Side-chain changes in a nanobody against a MarR-family regulator

The target was a DNA-binding transcriptional regulator of the MarR family: MTGTGGDENAVGDAVDAIQREWHRLRPDLDLSAIGIVGRVLRSAALIVHHSDEVLAAHGLTRGEFDILAALRRSAAPRSPGELRTISLATAPSTTKRLKQLEARGLVHRATNPADGRGALIALTAAGRDLADEVFPLQLSAENSLIAGLEGDESAVLERSLTRLLASIERS

The starting binder was a 117-residue nanobody: QWQLVESGGGLVQAGGSLRLSCTASGFTGHILAEGWYRQTAGNEREWVAFIDDEGEIEYADSVKGRFTISRDNAKNTVYLQMNSLKPEDTAVYYCAAIVKGEPELSWGQGTPVTVSS

Modelled complex:
Amino acid sequence: MTGTGGDENAVGDAVDAIQREWHRLRPDLDLSAIGIVGRVLRSAALIVHHSDEVLAAHGLTRGEFDILAALRRSAAPRSPGELRTISLATAPSTTKRLKQLEARGLVHRATNPADGRGALIALTAAGRDLADEVFPLQLSAENSLIAGLEGDESAVLERSLTRLLASIERS
Amino acid sequence: QWQLVESGGGLVQAGGSLRLSCTASGFTGHILAEGWYRQTAGNEREWVAFIDDEGEIEYADSVKGRFTISRDNAKNTVYLQMNSLKPEDTAVYYCAAIVKGEPELSWGQGTPVTVSS
């Protein structure tokens, strides 16, 4: 079994392959950020895709579910701007998502006549019931996605991602 | 036809208490959420406390632990008990309701609260 150490890292994930290809082309550059940033980006895309598959049985995308969940956590009505800040999904499609949820009777939109501007959004009973039905299913699916983390890896990853997110939000 | 009618505002010393009432006079529909906003001069109204149609309650961070919202469905009345009042609580307090099927938020007339230092 001689020589096995060097050859065992020839196969990895797609991010490893990207790092090897750039290292070949630019051996002068520090590529270490690719290992972290590449995996964050790829994981987020795959998690959203998986969530969309789970939620499709209920006629929801991940982005629509994130809005319902944000409203479900609140007793107070929220503006579209507030929903952007308290939902996990970031915001360019919030207006379109709210129109789709309203058309299904899951949210109610009311304008503010005192200010003449903007809207407040509240869940309907149907929206609350759907959020309560699907959140446990979504949570269970997400638990399965992270089940492969061993020992204290989940806690370490959470701490590291917390620091990263705080750093990004400051810039 | 129907109206939100507030009462209970006034002048009180810092550390004191007031209880606001808001009655939905003549109301027969379905309120999805109702509660209180407040407005200081030159600013937009900010929410204070809300109760939804299942009885779940939320407070703004600035009032949490000091204010209590409650509802008496038999009287169509929502209350805001305001304790440990501070000068920064000085505002006009408005009750508000989101009514199922109505495109506009319903507002009361407002009741002034002044907290002297």

All structures and outcomes here were predicted by computation, and none was measured. Numbering runs sequentially along each chain, without an antibody scheme.

The binder's CDR3 lay along a target strand, making backbone hydrogen bonds to target His108 and Thr111. Binder Ile98 rested against target Pro77, His108 and Ala122, binder Leu105 against target Leu120, and binder Trp107 against the target loop from Asn112 to Ala114. Binder Trp47, Phe50 and Glu58 held another target loop, Ser74 to Arg78, while binder Asp52, Asp53 and Glu54 formed salt bridges with target Arg128. Each round changed the best binder so far, called the baseline.

Round 1. For this binder, p.Phe50Tyr with p.Glu104Phe was predicted to hinder binding. Binder Phe50 had covered target Ala76 and Pro77, and binder Glu104 had touched target Pro113. A hydroxyl may suit the first, nonpolar patch poorly, but the variant could not be placed reliably and neither change was isolated.

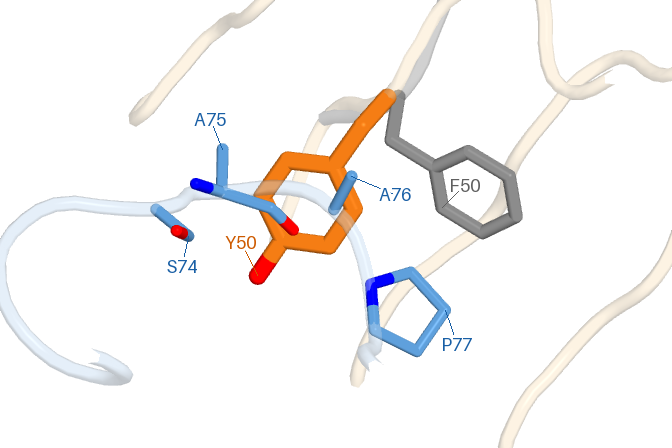
The p.Phe50Tyr change, overlaid on the earlier pose near target Ser74 to Pro77, with the old side chain gray, the new one orange and target residues blue. These views use one predicted model apiece and draw its polar contacts as dashes; the description keeps to bonds found in a majority of the models.

Round 2. Following p.Ile98Phe and p.Glu104Tyr, predicted binding was reduced. Both put rings into CDR3, where the old side chains had met target Pro77, His108, Ala122 and Pro113. Crowding was possible, though no dependable structure emerged to show it.

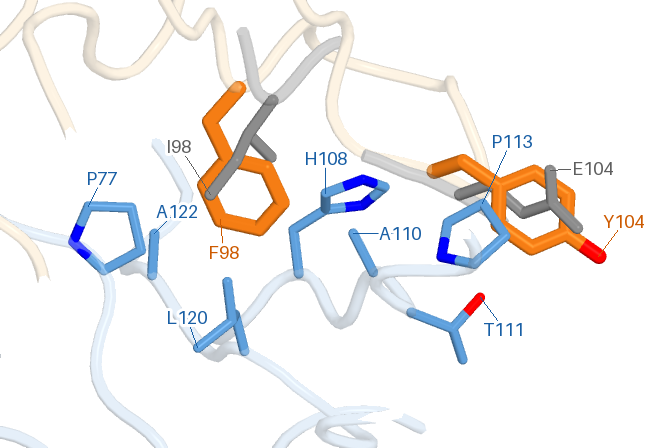
The p.Ile98Phe and p.Glu104Tyr changes near target Pro77, His108, Pro113 and Ala122.

Round 3. The prediction for p.Leu105Phe was a setback. Binder Leu105 had leaned on target Leu120 while its backbone bonded to target Thr111. The new arrangement was uncertain, but a rigid ring may fit badly beside that backbone pairing.

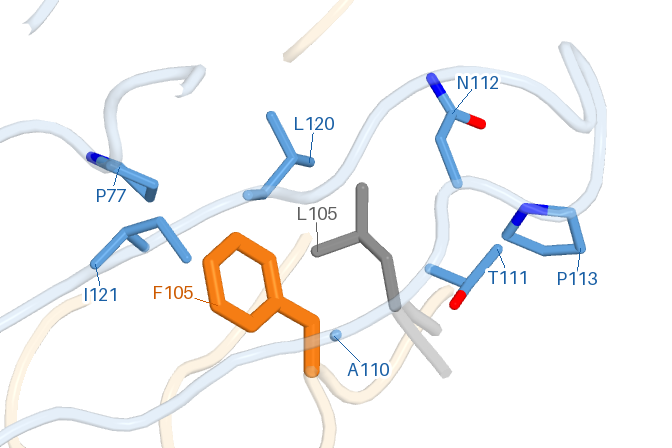
The p.Leu105Phe change near target Thr111, Asn112 and Leu120.

Round 4. Combining p.Asp53Ile and p.Leu105Phe likely meant worse binding, according to the model, which found no secure placement. The pair repeated the ring beside target Leu120 and removed a charge that had paired with target Arg128. The separate cost of losing that salt bridge remained unknown.

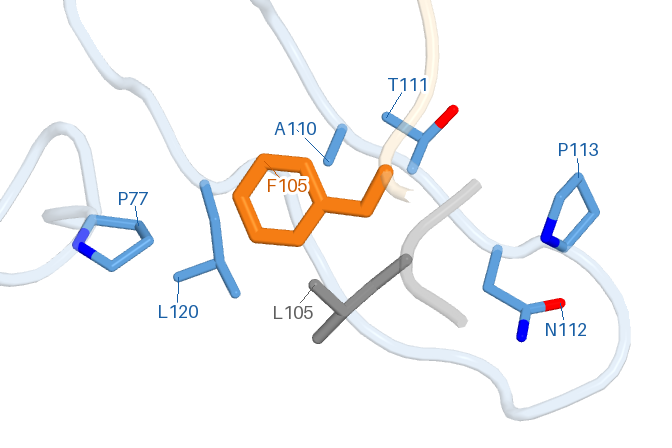
The p.Leu105Phe change near target Pro77, Thr111 and Leu120.

Round 5. If p.Glu102Thr and p.Pro103Tyr were made, binding would be expected to suffer. The original binder residues had hydrogen-bonded through their backbones to target His108 and Thr111, respectively. Proline restricts backbone shape, so its loss may have loosened CDR3, although no reliable structure supported this.

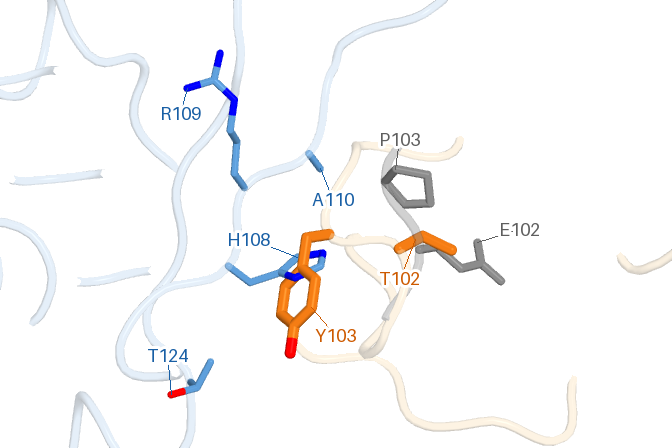
The p.Glu102Thr and p.Pro103Tyr changes, overlaid on the earlier pose near target His108, Arg109 and Ala110.

Round 6. As a result of p.Lys100Leu, predicted affinity was gained. Lysine had only grazed target His108, and leucine grazed both His108 and Thr124. Elsewhere, binder Leu32, Ala33 and Ile98 gained contacts with target Ala122, Pro77 and Leu120, respectively, suggesting that leucine helped the surrounding surface settle. This variant became the baseline.

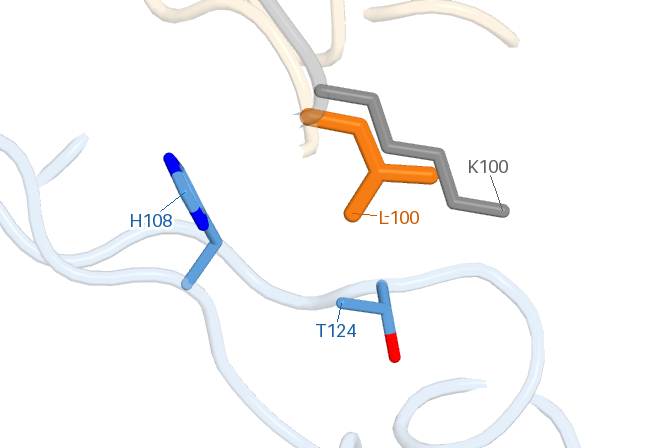
The p.Lys100Leu change near target His108 and Thr124.

Round 7. In this binder, p.Glu58Val hindered modelled binding. Valine still touched target Ala75 and Ala76, but lost glutamate's hydrogen bonds to their backbone and its salt bridge to target Arg78. Nonpolar contact apparently could not replace the carboxylate.

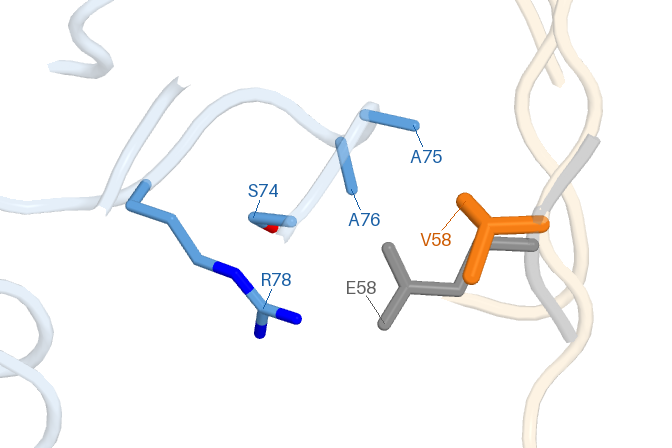
The p.Glu58Val change near target Ala75, Ala76 and Arg78.

Round 8. After p.Leu105Thr, predicted binding was greatly reduced, and no trustworthy complex emerged. Threonine is shorter than leucine, polar and branched close to the backbone, so it probably could not cover target Leu120 as leucine had.

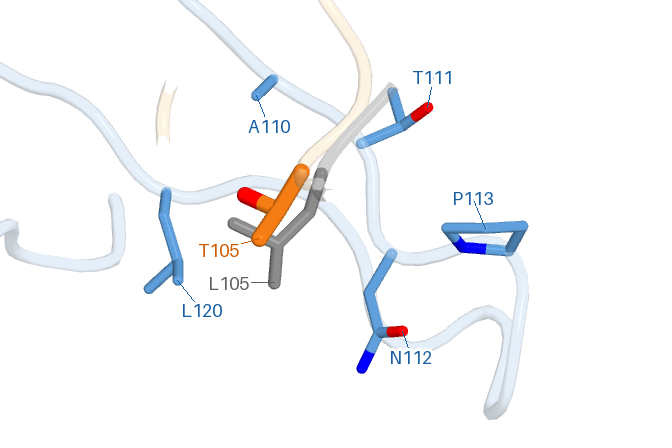
The p.Leu105Thr change, overlaid on the earlier pose near target Thr111 and Leu120.

Round 9. Together, p.Leu32Tyr and p.Glu102Ala were a large computed setback. Binder Leu32 had nestled against target His108, Ala122 and Thr124, and binder Glu102 had bonded through its backbone to that histidine. Tyrosine may have been too bulky, but the variant's placement was unresolved and either change could have been responsible.

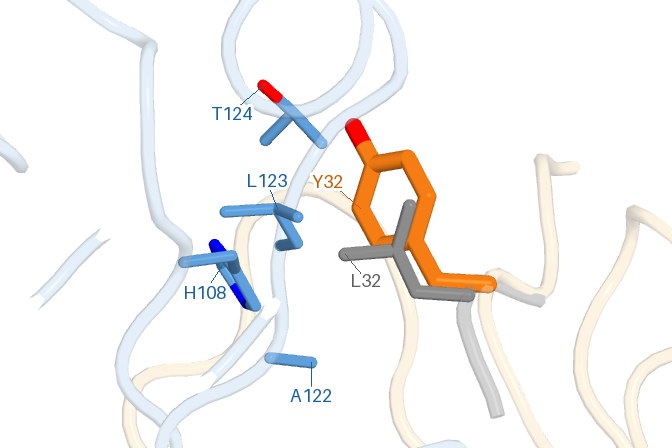
The p.Leu32Tyr change, overlaid on the earlier pose near target His108, Ala122 and Thr124.

Round 10. In short, p.Phe50Ile was predicted to give much worse binding. Phenylalanine had offered target Ala76 and Pro77 a broad, flat ring. Isoleucine is also hydrophobic, so shape seemed to matter, though the new contacts could not be established.

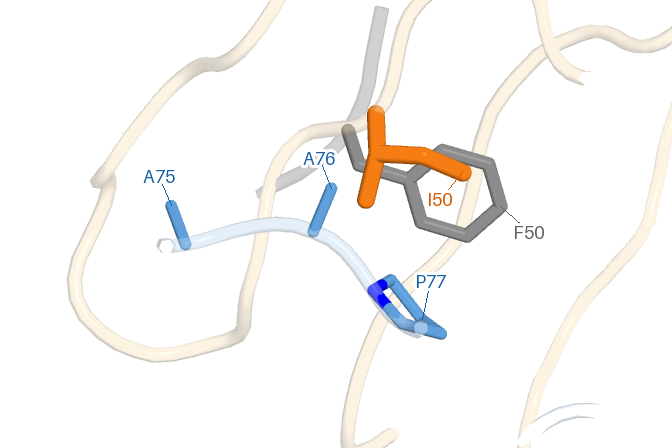
The p.Phe50Ile change near target Ala75, Ala76 and Pro77.

Round 11. With p.Glu54Ala and p.Leu105Met, binding was expected to improve. Alanine stayed against target Arg128 without the salt bridge. Methionine kept the backbone bond to target Thr111 and the contact with target Leu120, and also reached target Asn112. Its flexible length may have helped, but neither change was tested alone. Both joined the baseline.

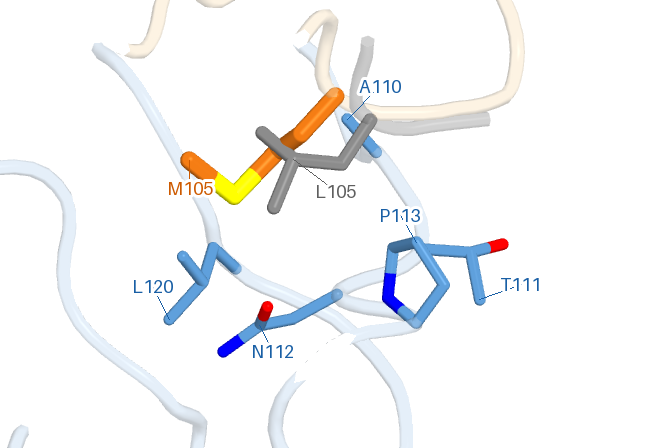
The p.Leu105Met change near target Thr111, Asn112 and Leu120.

Round 12. As a result of p.Leu100Thr, predicted affinity was lost. Threonine still brushed target His108 but no longer Thr124, and binder Ala33 lost its contact with target Pro77. This again suggested an indirect, supporting role for leucine.

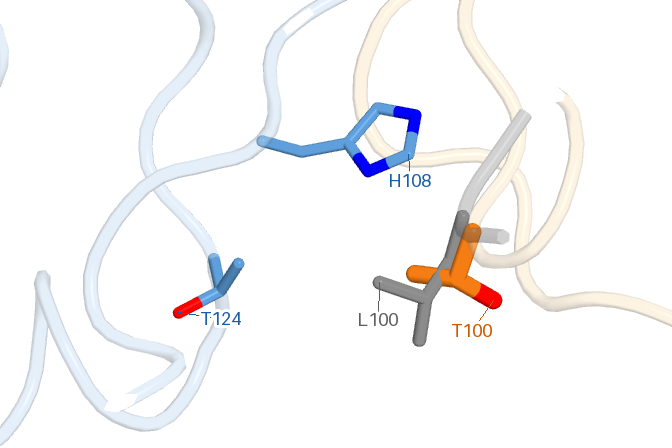
The p.Leu100Thr change near target His108 and Thr124.

Round 13. For this binder, p.Phe50Leu with p.Glu104Tyr severely hindered predicted binding. Binder Leu50 touched target Ala76 but missed Pro77. Binder Tyr104 pressed on target Thr111, which glutamate had only skimmed, and binder Glu58 gained a hydrogen bond to target Ser74. Losing the ring at position 50 may have outweighed these additions, although the tyrosine could also have hurt.

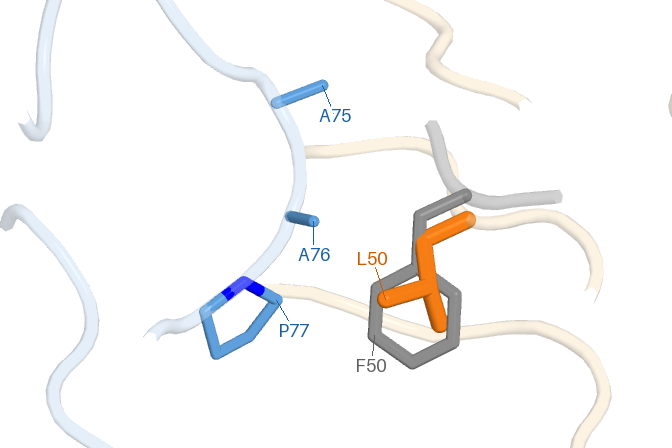
The p.Phe50Leu change near target Ala75, Ala76 and Pro77.

Round 14. Following p.Ile98Phe and p.Met105Leu, computed binding was essentially unaltered. Phenylalanine kept isoleucine's contacts and added target His108, Arg109, Leu120 and Ile121, while binder Asp52 and Gly101 also gained contacts. However, binder position 105 lost target Leu120, and binder Leu32 lost target Ala122 and Thr124. Gains and losses apparently cancelled, and neither change was kept.

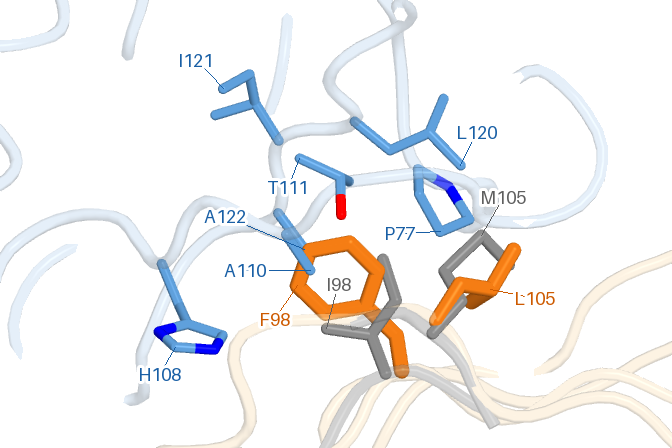
The p.Ile98Phe and p.Met105Leu changes near target Pro77, His108, Leu120 and Ala122.

Round 15. The prediction for p.Ala54Tyr was a setback. Both side chains lay against target Arg128, so the contacts did not explain the difference.

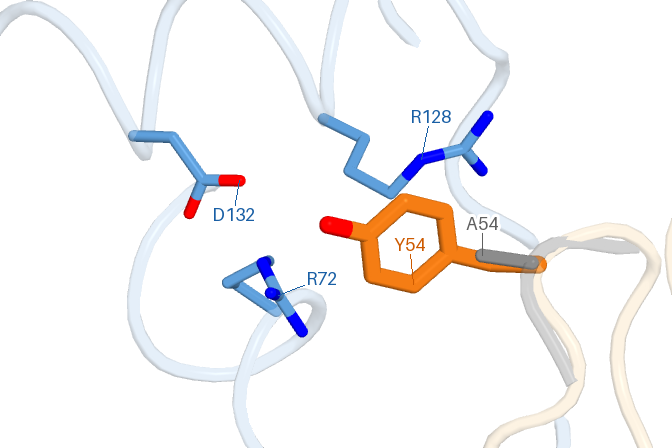
The p.Ala54Tyr change near target Arg72, Arg128 and Asp132.

Round 16. For p.Ile98Val with p.Met105Arg, the model indicated far worse binding and gave no convincing arrangement. Valine shortened a side chain that had met target Pro77, Ala110 and Ala122, while arginine put a charge where methionine had met target Asn112 and Leu120. Either could have disturbed this largely nonpolar packing.

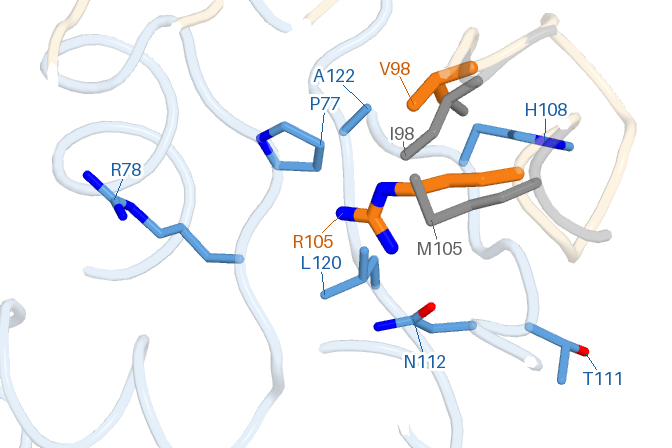
The p.Ile98Val and p.Met105Arg changes, overlaid on the earlier pose near target Pro77, Leu120 and Ala122.

Round 17. With p.Asp52Asn and p.Ile57Thr, binding was predicted to improve. Both positions touched the target only lightly, around its Ala75, before and after. Nearby, binder Glu56 gained a salt bridge to target Arg72, and binder Glu58 gained packing against target Ala76. A small adjustment of CDR2 was a plausible cause, with neither change separately credited. Both were kept.

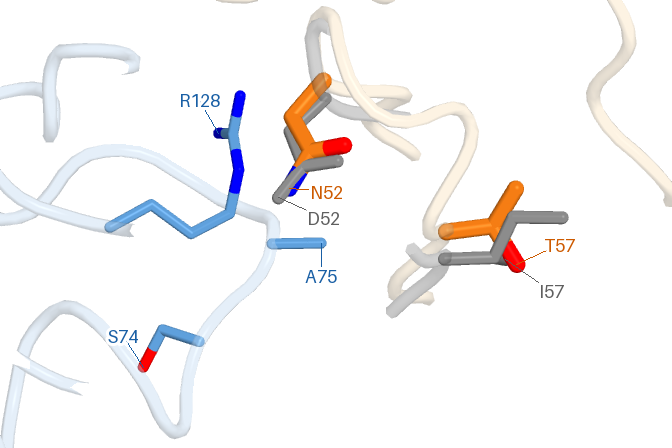
The p.Asp52Asn and p.Ile57Thr changes near target Ser74, Ala75 and Arg128.

The best design carried p.Asp52Asn, p.Glu54Ala, p.Ile57Thr, p.Lys100Leu and p.Leu105Met. Its interface was modelled with confidence, and its predicted binding was far better than the starting design's.

Its sequence was: QWQLVESGGGLVQAGGSLRLSCTASGFTGHILAEGWYRQTAGNEREWVAFINDAGETEYADSVKGRFTISRDNAKNTVYLQMNSLKPEDTAVYYCAAIVLGEPEMSWGQGTPVTVSS

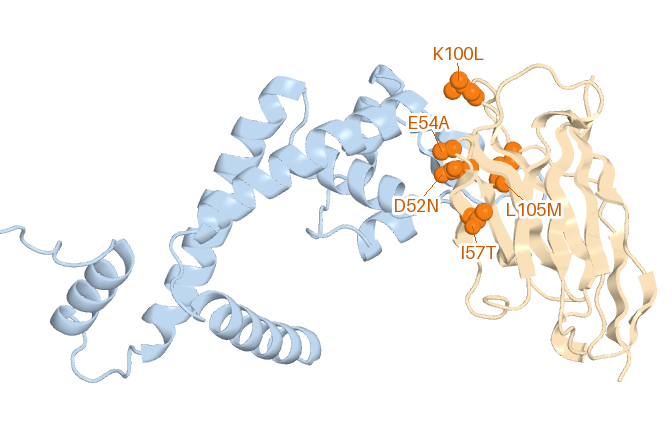
The whole final complex, with the target pale blue, the binder pale orange and side chains that differ from the start as orange spheres.

Against this target, the predictions favored a CDR3 backbone bonded to target His108 and Thr111, surrounded by hydrophobic side chains: binder Leu32, Ile98, Trp107 and methionine or leucine at 105, with Leu100 in support. At the target's Ala75 to Arg78 loop, they favored binder Phe50 and the carboxylate of Glu58, alongside the unchanged Trp47. Binder Asp53 and Glu56 paired with target Arg128 and Arg72, while binder positions 52 and 54 did not need a charge.

The predictions argued against isoleucine at binder position 50, tyrosine at 54, valine at 58, lysine or threonine at 100, and phenylalanine or threonine at 105. Other replacements for Phe50, rings at 104 and arginine at 105 also fared poorly, though they were tried only alongside other changes.